The site to be covered on this uracil-DNA glycosylase-like domain-containing protein from Campylobacterota is mostly loop. It offers exposed backbone, small polar side chains, several positive charges and only scattered hydrophobic surface, so a helical minibinder must make many modest contacts without paying too much to strip water from polar groups.

The target sequence is: MKEEILNHPFKPIVFNDTKTLILGSFPSIKSFENNFYYAHPRNQFWKILEKLTGYPVNNRDQKIWLLKECKLGLWDMIGSCQRENSLDSSLEDEVVNDIPALLSAYPSIDKIAFTGKKAQALFETHFSYLEIERVYLPSPSPAYAAMTFEEKVVQYAEKLGMRPNEVTSTLGVRK

The starting binder, 69 residues long, is: SELGRRILEAHEQGNDKLFIALMVELYLSGPKNLKAFTRVASKQSKEFQAWYAETLSGVEDEMLDKAEQ

In silico complex, binder last:
């Protein structure tokens, strides 16, 4: 079989006032198909953020708005790789994204949060010299069953510096 | 392989709990077996490939957590 180079399909989502960059390892097949992060319907990432913040996540614009309002950014560790197939566990010759360049371009980012141990391990391998706060987010995959969905929401709240009820208990309910 | 066949069947049946359990068995069977089945998985439907990759990511993280204890 011929090897193909897989390139990360989309740019990082970051804003001038983003404080926390959330890093995964590489986009899933479903993310490639839908041209957006964490697109698999069984993945819990967006449901966790919806529960945590109260912001809706029914479409791309709502997801981007959630990230902007919560000062969160999204990217992945791997920018390109070679593979016999497109599945993460068989990736070879990985070329990591230029995380240092992104951090230089967006100096408001002062924390990196990893969605899973693989992303964290990749970062430690390539960028351990960077002086930036690093936190681990439990994997949003339902196959990561060491934590329940509700436990993951609590962990995301703590690691991202957010309280679950602060965003949802607004003064918007007055009429 | 027999494990591989069961994984494919669990997906066909929509049995997510069994699928995840079998993926844990696959992971624990070693990197050679995992790599071999990943090649089989890459020839399956896009829906299978997406769910396989999603599940494997979570299984890997759970196993890494246990190794740290």
């Amino acid at each position: 079989m011929k090897e193909e180079i897989l390139n990360h399909p989309f740019k990082p989502i970051v804003f001038n006032d983003t404080k926390t960059l959330i890093l995964g390892s590489f986009p899933s097949i479903k993310s490639f198909e839908n041209n957006f992060y964490y697109a698999h319907p069984r993945n819990q990432f967006w449901k966790i953020l919806e529960k945590l913040t109260g912001y809706p996540v029914n479409n791309r614009d709502q997801k981007i708005w959630l990230l902007k309002e919560c000062k969160l950014g999204l990217w992945d560790m791997i920018g390109s790789c070679q593979r016999e197939n497109s599945l993460d566990s068989s990736l070879e010759d990985e070329v990591v994204n230029d995380i240092p360049a992104l951090l230089s371009a967006y100096p408001s980012i002062d924390k990196i949060a990893f969605t899973g141990k693989k992303a964290q391990a990749l970062f430690e391998t390539h960028f351990s010299y960077l002086e930036i706060e690093r936190v681990y987010l439990p994997s949003p995959s339902p196959a990561y069953a060491a934590m329940t969905f509700e436990e993951k929401v609590v962990q995301y709240a703590e690691k991202l510096g957010m309280r679950p009820n602060e965003v949802t208990s607004t003064l918007g309910v007055r009429k | 392989s027999e494990l591989g066949r069961r994984i494919l069947e669990a997906h066909e049946q929509g049995n997510d709990k069994l699928f995840i359990a079998l993926m844990v068995e696959l992971y624990l069977s070693g990197p050679k077996n995992l790599k071999a089945f990943t090649r089989v998985a890459s020839k399956q439907s896009k829906e299978f490939q997406a769910w396989y990759a999603e599940t494997l990511s979570g299984v890997e993280d759970e196993m890494l957590d246990k190794a740290e204890q």

All structures here, and all judgments of whether binding rises, falls or holds, come from computation rather than measurement. The binder's fourth helix makes most of the starting contacts, supported by the second and third. Mutations are always in the binder, and each trial is built on and compared with the incumbent, the best design so far.

The first trial combines Q49S, Y52I and G58I in helix 4. Q49 hydrogen-bonds to target S86, both Q49 and Y52 rest on target L87, and G58 skims the target's S139–Y144 loop. Predicted affinity decreases. No reliable binding geometry emerges, perhaps because isoleucine crowds the loop while the other two mutations loosen the hold on L87.

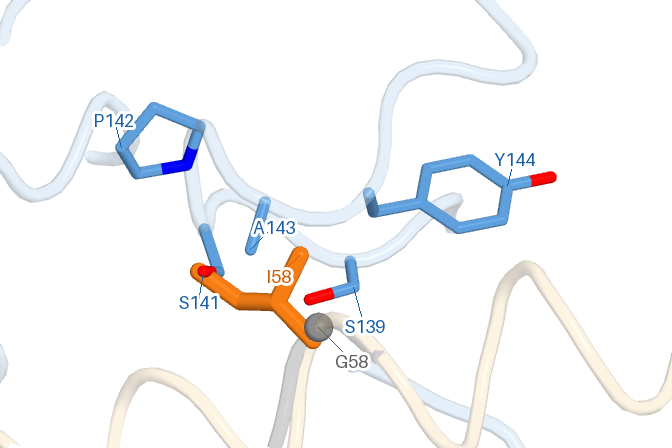
G58I beside target S139, S141, A143 and Y144, with the old side chain gray, the new one orange and target residues blue. Only one of the repeated predictions is pictured each time, with dashes for its possible hydrogen bonds; the text follows the consensus of the predictions, so the two can differ.

Next come D16P, R39Y and E62Y. D16 and R39 form salt bridges with target R42 and E84, while E62 lies against target Y144 and hydrogen-bonds to the A145 backbone. The set is predicted to be harmful, and the binder's placement becomes uncertain. Two ion pairs are forfeited, and proline may also disturb helix 2.

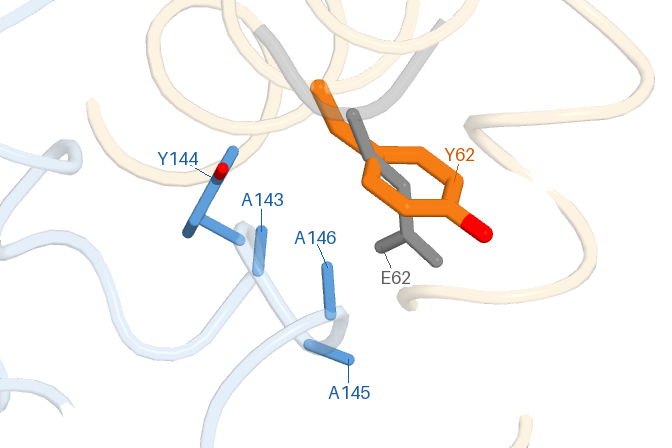
E62Y with target A143 through A146.

The third trial makes I20M, A50S and G58H, where I20 touches target A143, A50 touches target K30, and G58 faces the loop. Predicted binding is reduced. With no dependable model of the complex, crowding by histidine is only a guess.

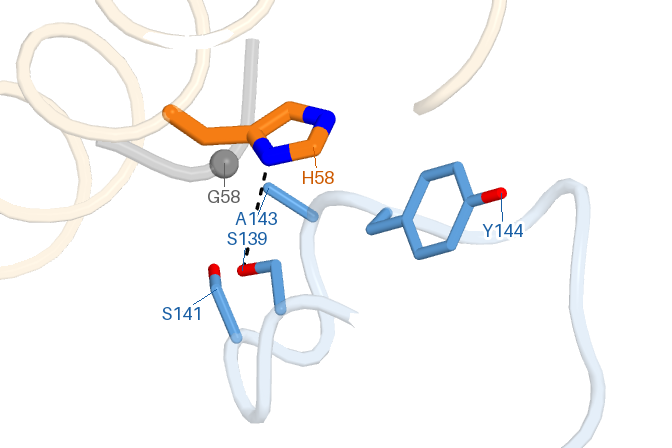
G58H with target S139, S141, A143 and Y144.

V59D, E60N and D61Q alter three neighbors. V59 and E60 graze target A143 and S89; D61 sits among target G116, K117, S139 and Y144, hydrogen-bonding to the K117 backbone. This is expected to be a weaker binder, with no well-defined pose. Removing two carboxylates near the target's lysines could be costly, as could placing one beside an alanine.

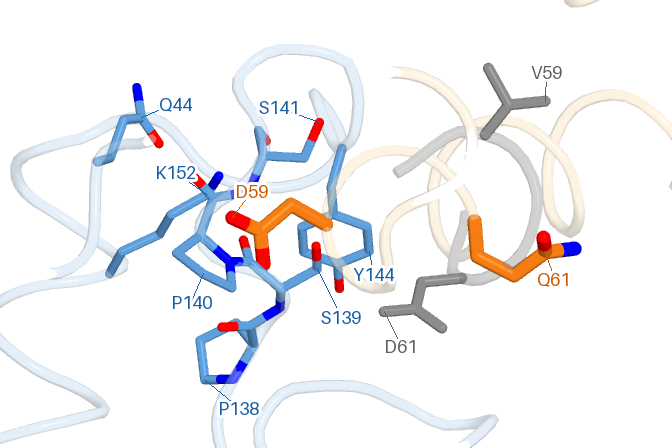
D61Q and V59D with target P138 through S141 and Y144.

S42H, Q49Y and E62Y replace residues that contact target N85, S86 and L87, and Y144 and A145, respectively. Predicted binding is essentially unchanged, and the incumbent stays. H42 still meets N85, Y49 reaches target I29 and the N85 backbone, and Y62 lies on target Y144 and A146. New contacts seem to offset lost ones, suggesting some freedom at these positions.

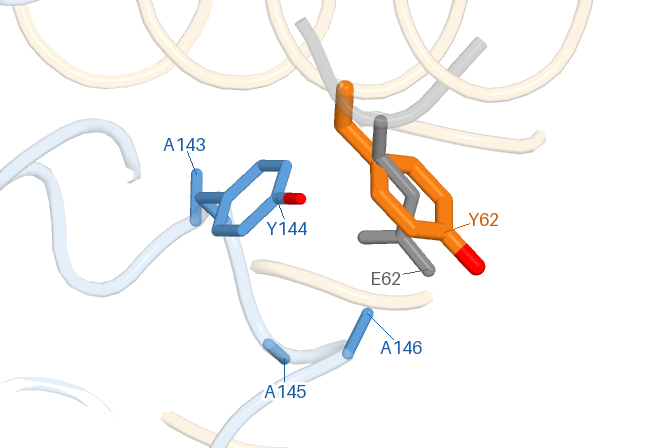
E62Y against target Y144, A145 and A146.

T55A, on its own, trims a threonine that presses on target A143. Predicted affinity increases, and the variant becomes the incumbent. Alanine only brushes target S141 and A143, while binder E62 gains contact with target A146. The smaller residue probably lets the helix settle against the loop, and alanine also suits a helix better than a β-branched side chain does.

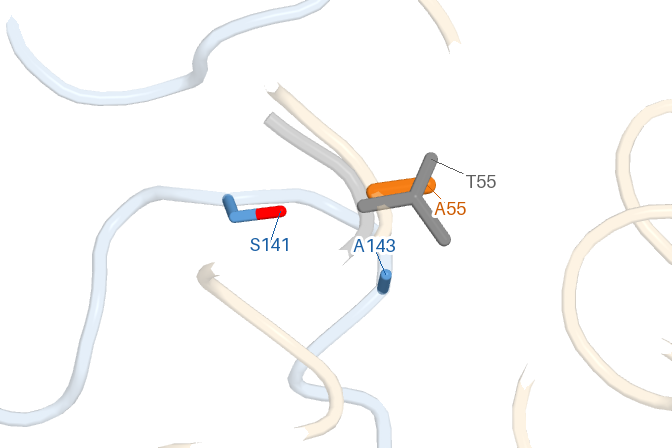
T55A with target S141 and A143.

A50Y, G58M and E68W enlarge three helix 4 residues: A50 near target K30, G58 over the loop, and E68, which pairs with target K117. Predicted affinity decreases sharply, and no convincing complex forms. Added bulk and the missing salt bridge are both plausible causes.

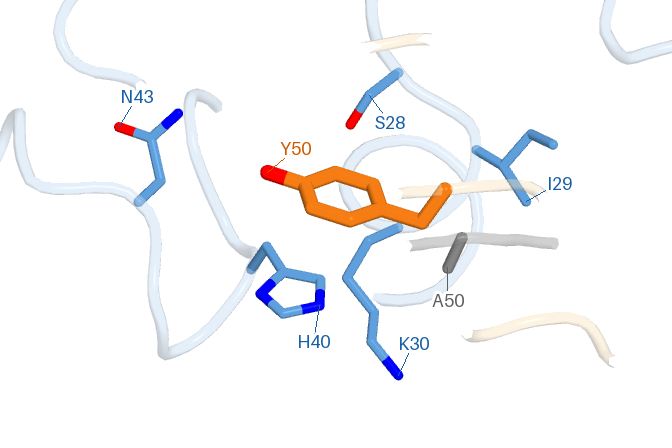
A50Y with target S28, I29, K30, H40 and N43.

V59R changes only the valine that lightly contacts target A143. It is predicted to be very harmful. The binder has no settled placement, so the reason is unclear, but a long cation may be unwelcome beside a methyl group on an already positive surface.

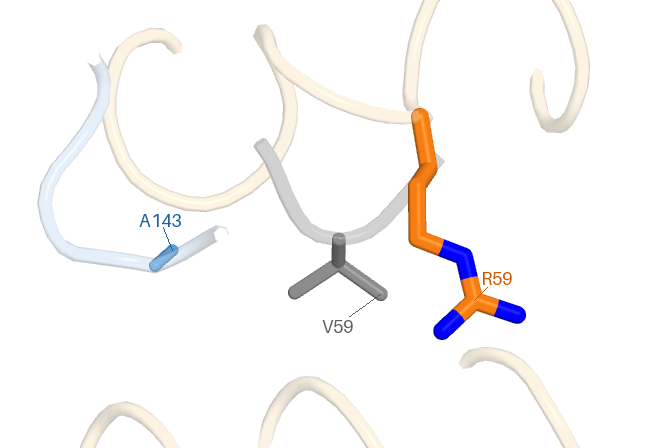
V59R with target A143.

E54Q swaps carboxylate for amide at a residue that contacts target H40, hydrogen-bonds to target N43 and makes a backbone hydrogen bond with target S141. Predicted binding is greatly reduced. Both hydrogen bonds survive, yet residue 54 leaves H40, the binder shifts, and its T38, Q49 and Y52 all lose target L87. Since the shape hardly changes, the negative charge seems to be what positions the helix.

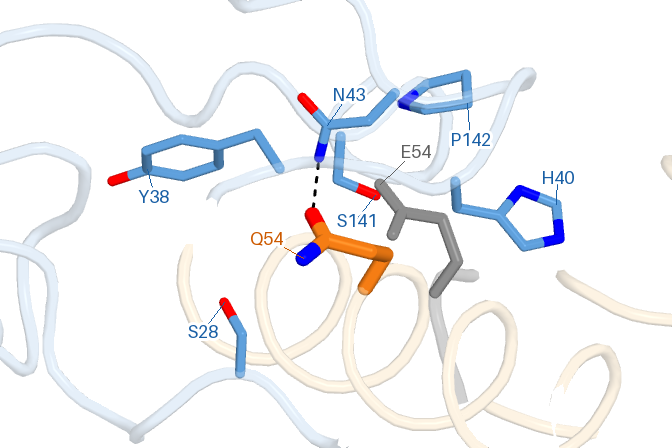
E54Q with target H40, N43, S141 and P142.

I20V, T38L and E60D involve residues that touch target A143, L87 and, faintly, S89. The result is expected to be a much weaker binder. No trustworthy pose remains to show whether the shorter side chains or the larger leucine are responsible.

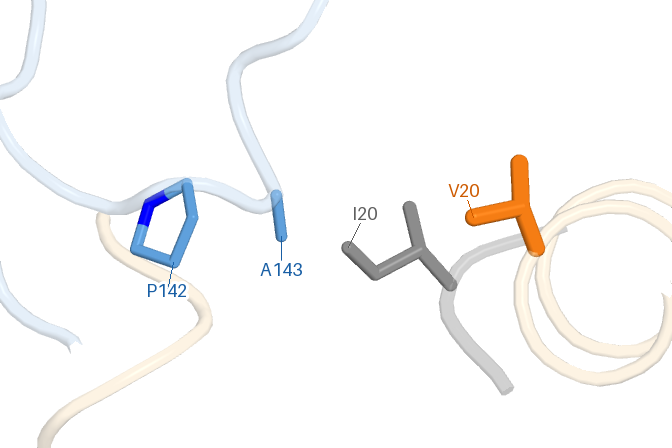
I20V with target P142 and A143.

In A41I, Y52L and L56W, the original residues all face one target loop: A41 grazes L87, Y52 leans on it, and L56 meets S89. Predicted affinity decreases steeply, again without a credible complex. This patch may need a particular fit that hydrophobic bulk alone cannot supply.

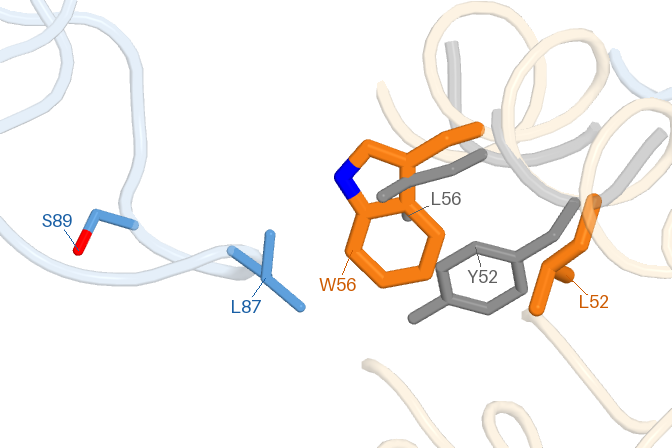
L56W and Y52L with target L87 and S89.

The next trial joins L8I, A55V and E62Y. L8 has no stable target contact, A55 just reaches target S141 and A143, and E62 contacts target Y144 through A146. Predicted binding is reduced. V55 presses on A143 as threonine did, and Y62 keeps its packing but lacks the backbone hydrogen bond. Since E62Y appeared in a neutral set earlier, renewed branching at 55 is the likelier culprit, though it is not isolated.

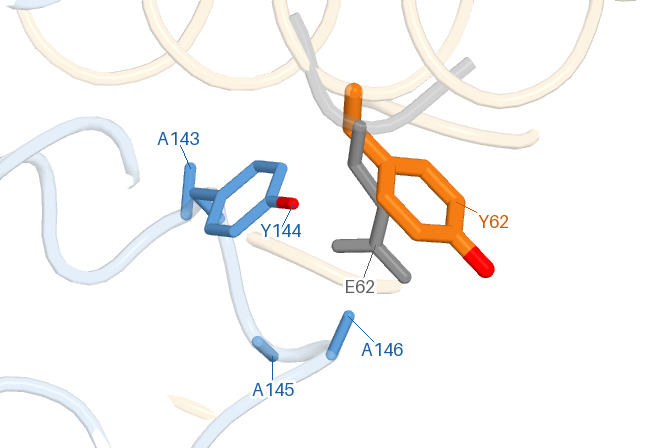
E62Y alongside target A143, Y144, A145 and A146.

Y52F, A53E and D61E follow. Y52 rests on target L87, A53 scarcely reaches target I29 and L87, and D61 hydrogen-bonds to the target K117 backbone. Together they are predicted to be helpful, and all three enter the incumbent. F52 keeps L87, E53 contacts target S28 and hydrogen-bonds to the I29 backbone, and E61 retains its bond while adding one to target Y136. The glutamates' reach probably matters, although the credit cannot be divided.

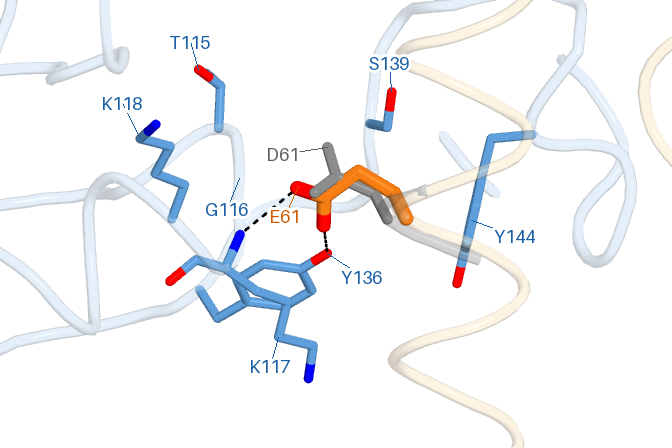
D61E with target G116, K117, K118, Y136, S139 and Y144.

S57E lengthens a serine in glancing contact with target S141. It is predicted to be harmless but no real gain, and is not kept. E57 hydrogen-bonds to target S139, which may only repay the cost of desolvating the carboxylate.

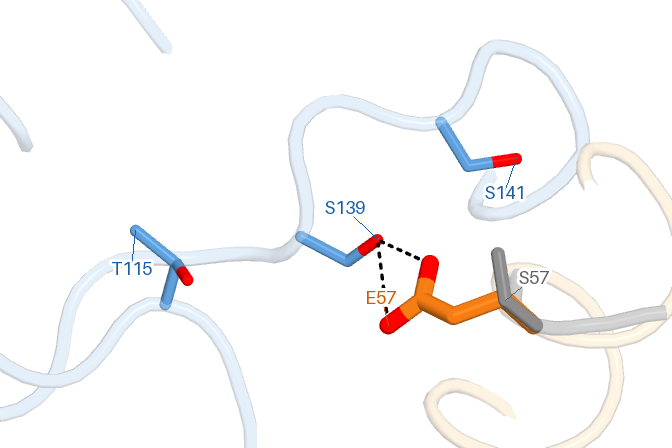
S57E with target T115, S139 and S141.

E53L, E61D and E62F change three glutamates, which respectively engage the target's I29 backbone, its K117 backbone and Y136, and its Y144–A146 stretch. Predicted binding is much reduced. L53 contacts target I29 and L87 but cannot hydrogen-bond, D61 loses Y136, and F62 loses the A145 bond; binder F52 also leaves L87. Nonpolar contact appears a poor substitute for this polar network.

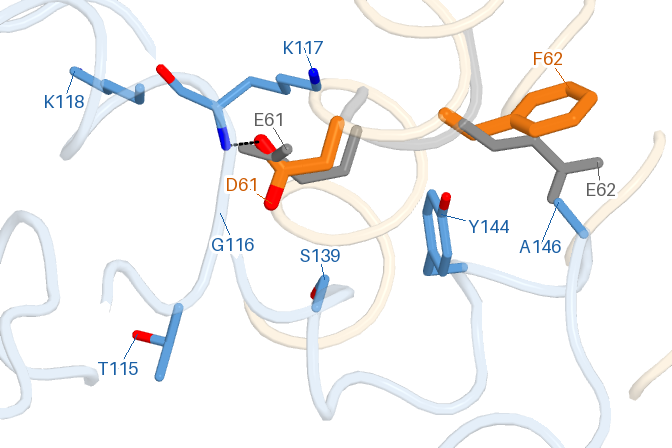
E61D and E62F with target G116, K117, S139, Y144 and A146.

E53Q, G58D and E61A remove the charges at the target's I29 and K117 backbones and add one where glycine skims the S139–Y144 loop. Predicted affinity decreases severely, with no reliable pose. Both anchors are probably weakened, and every replacement of G58 has now accompanied an unresolved complex, though never as a lone mutation.

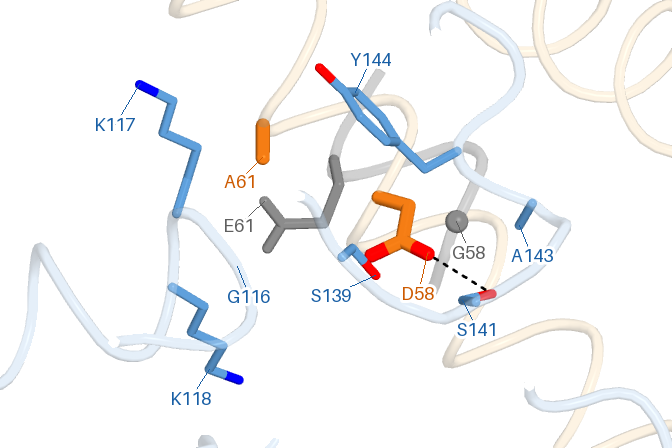
E61A and G58D with target G116, K117, S139, S141 and Y144.

K35Y, Q49I and E62V act on a lysine now paired with target E84, a glutamine on target L87, and the glutamate along target Y144–A146. The combination is expected to be a weaker binder. Y35 finds no lasting partner, I49 keeps L87, and V62 retains only Y144, so the lost polar interactions may be to blame.

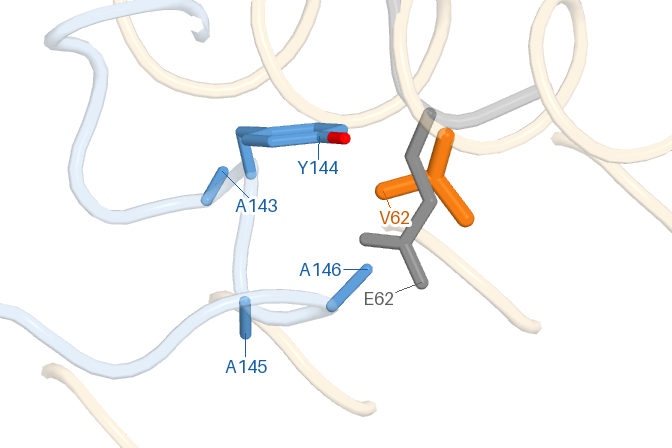
E62V with target Y144, A145 and A146.

V24R, V59I and K66R modify two residues without persistent target contacts, V24 and K66, and the valine grazing target A143. Predicted binding is improved, and all three are kept. R24 hydrogen-bonds to the A143 backbone from helix 2, I59 packs against that alanine, and R66 stays clear of the target. Binder E60 and E61 gain a salt bridge and a backbone hydrogen bond with target K118, although the bonds to target Y136 and A145 disappear. A firmer grip on A143 is a reasonable but unisolated explanation.

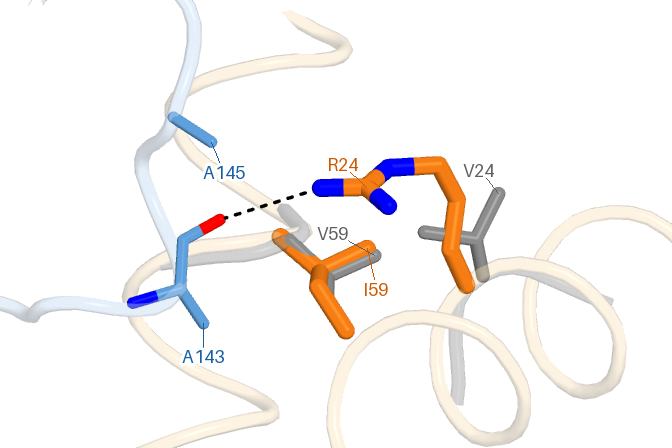
V24R and V59I with target A143 and A145.

This last incumbent is the best overall, carrying V24R, Y52F, A53E, T55A, V59I, D61E and K66R. Its interface is confidently modelled, and it is expected to be a much stronger binder than the start.

The final sequence is: SELGRRILEAHEQGNDKLFIALMRELYLSGPKNLKAFTRVASKQSKEFQAWFEEALSGIEEEMLDRAEQ

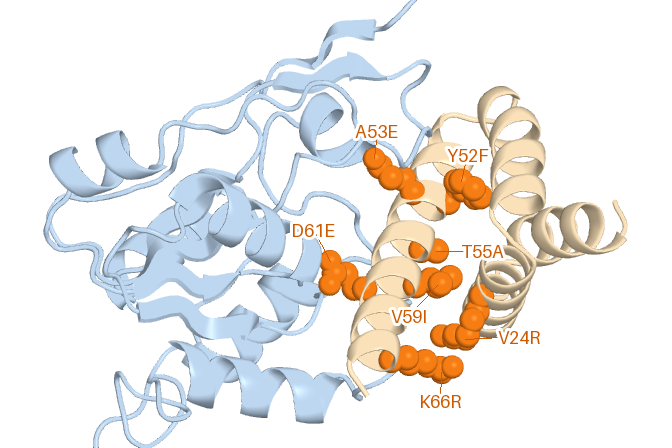
The final complex, with the target pale blue, the binder pale orange and side chains that differ from the start as orange spheres.

The predictions favor an acidic helix laid along the target's loops. Binder E54 is the clearest requirement, at target H40, N43 and S141, and even glutamine is a poor replacement. Glutamates at 53 and 61 reach backbone groups at target I29, K117 and K118, while E60, D65 and E68 pair with the lysines, and D16 and E47 with target R42.

Hydrophobic contacts should be closely sized: binder F52, with T38 and Q49, on target L87; W51 against target H40, R42 and P142; and I20 and I59 on target A143, whose backbone accepts a bond from R24. Where helix 4 passes the S139–Y144 loop, the models prefer alanine at 55 and, less certainly, glycine at 58. They argue against bulk at those two positions, charge at 59, and trading anchoring carboxylates for nonpolar side chains.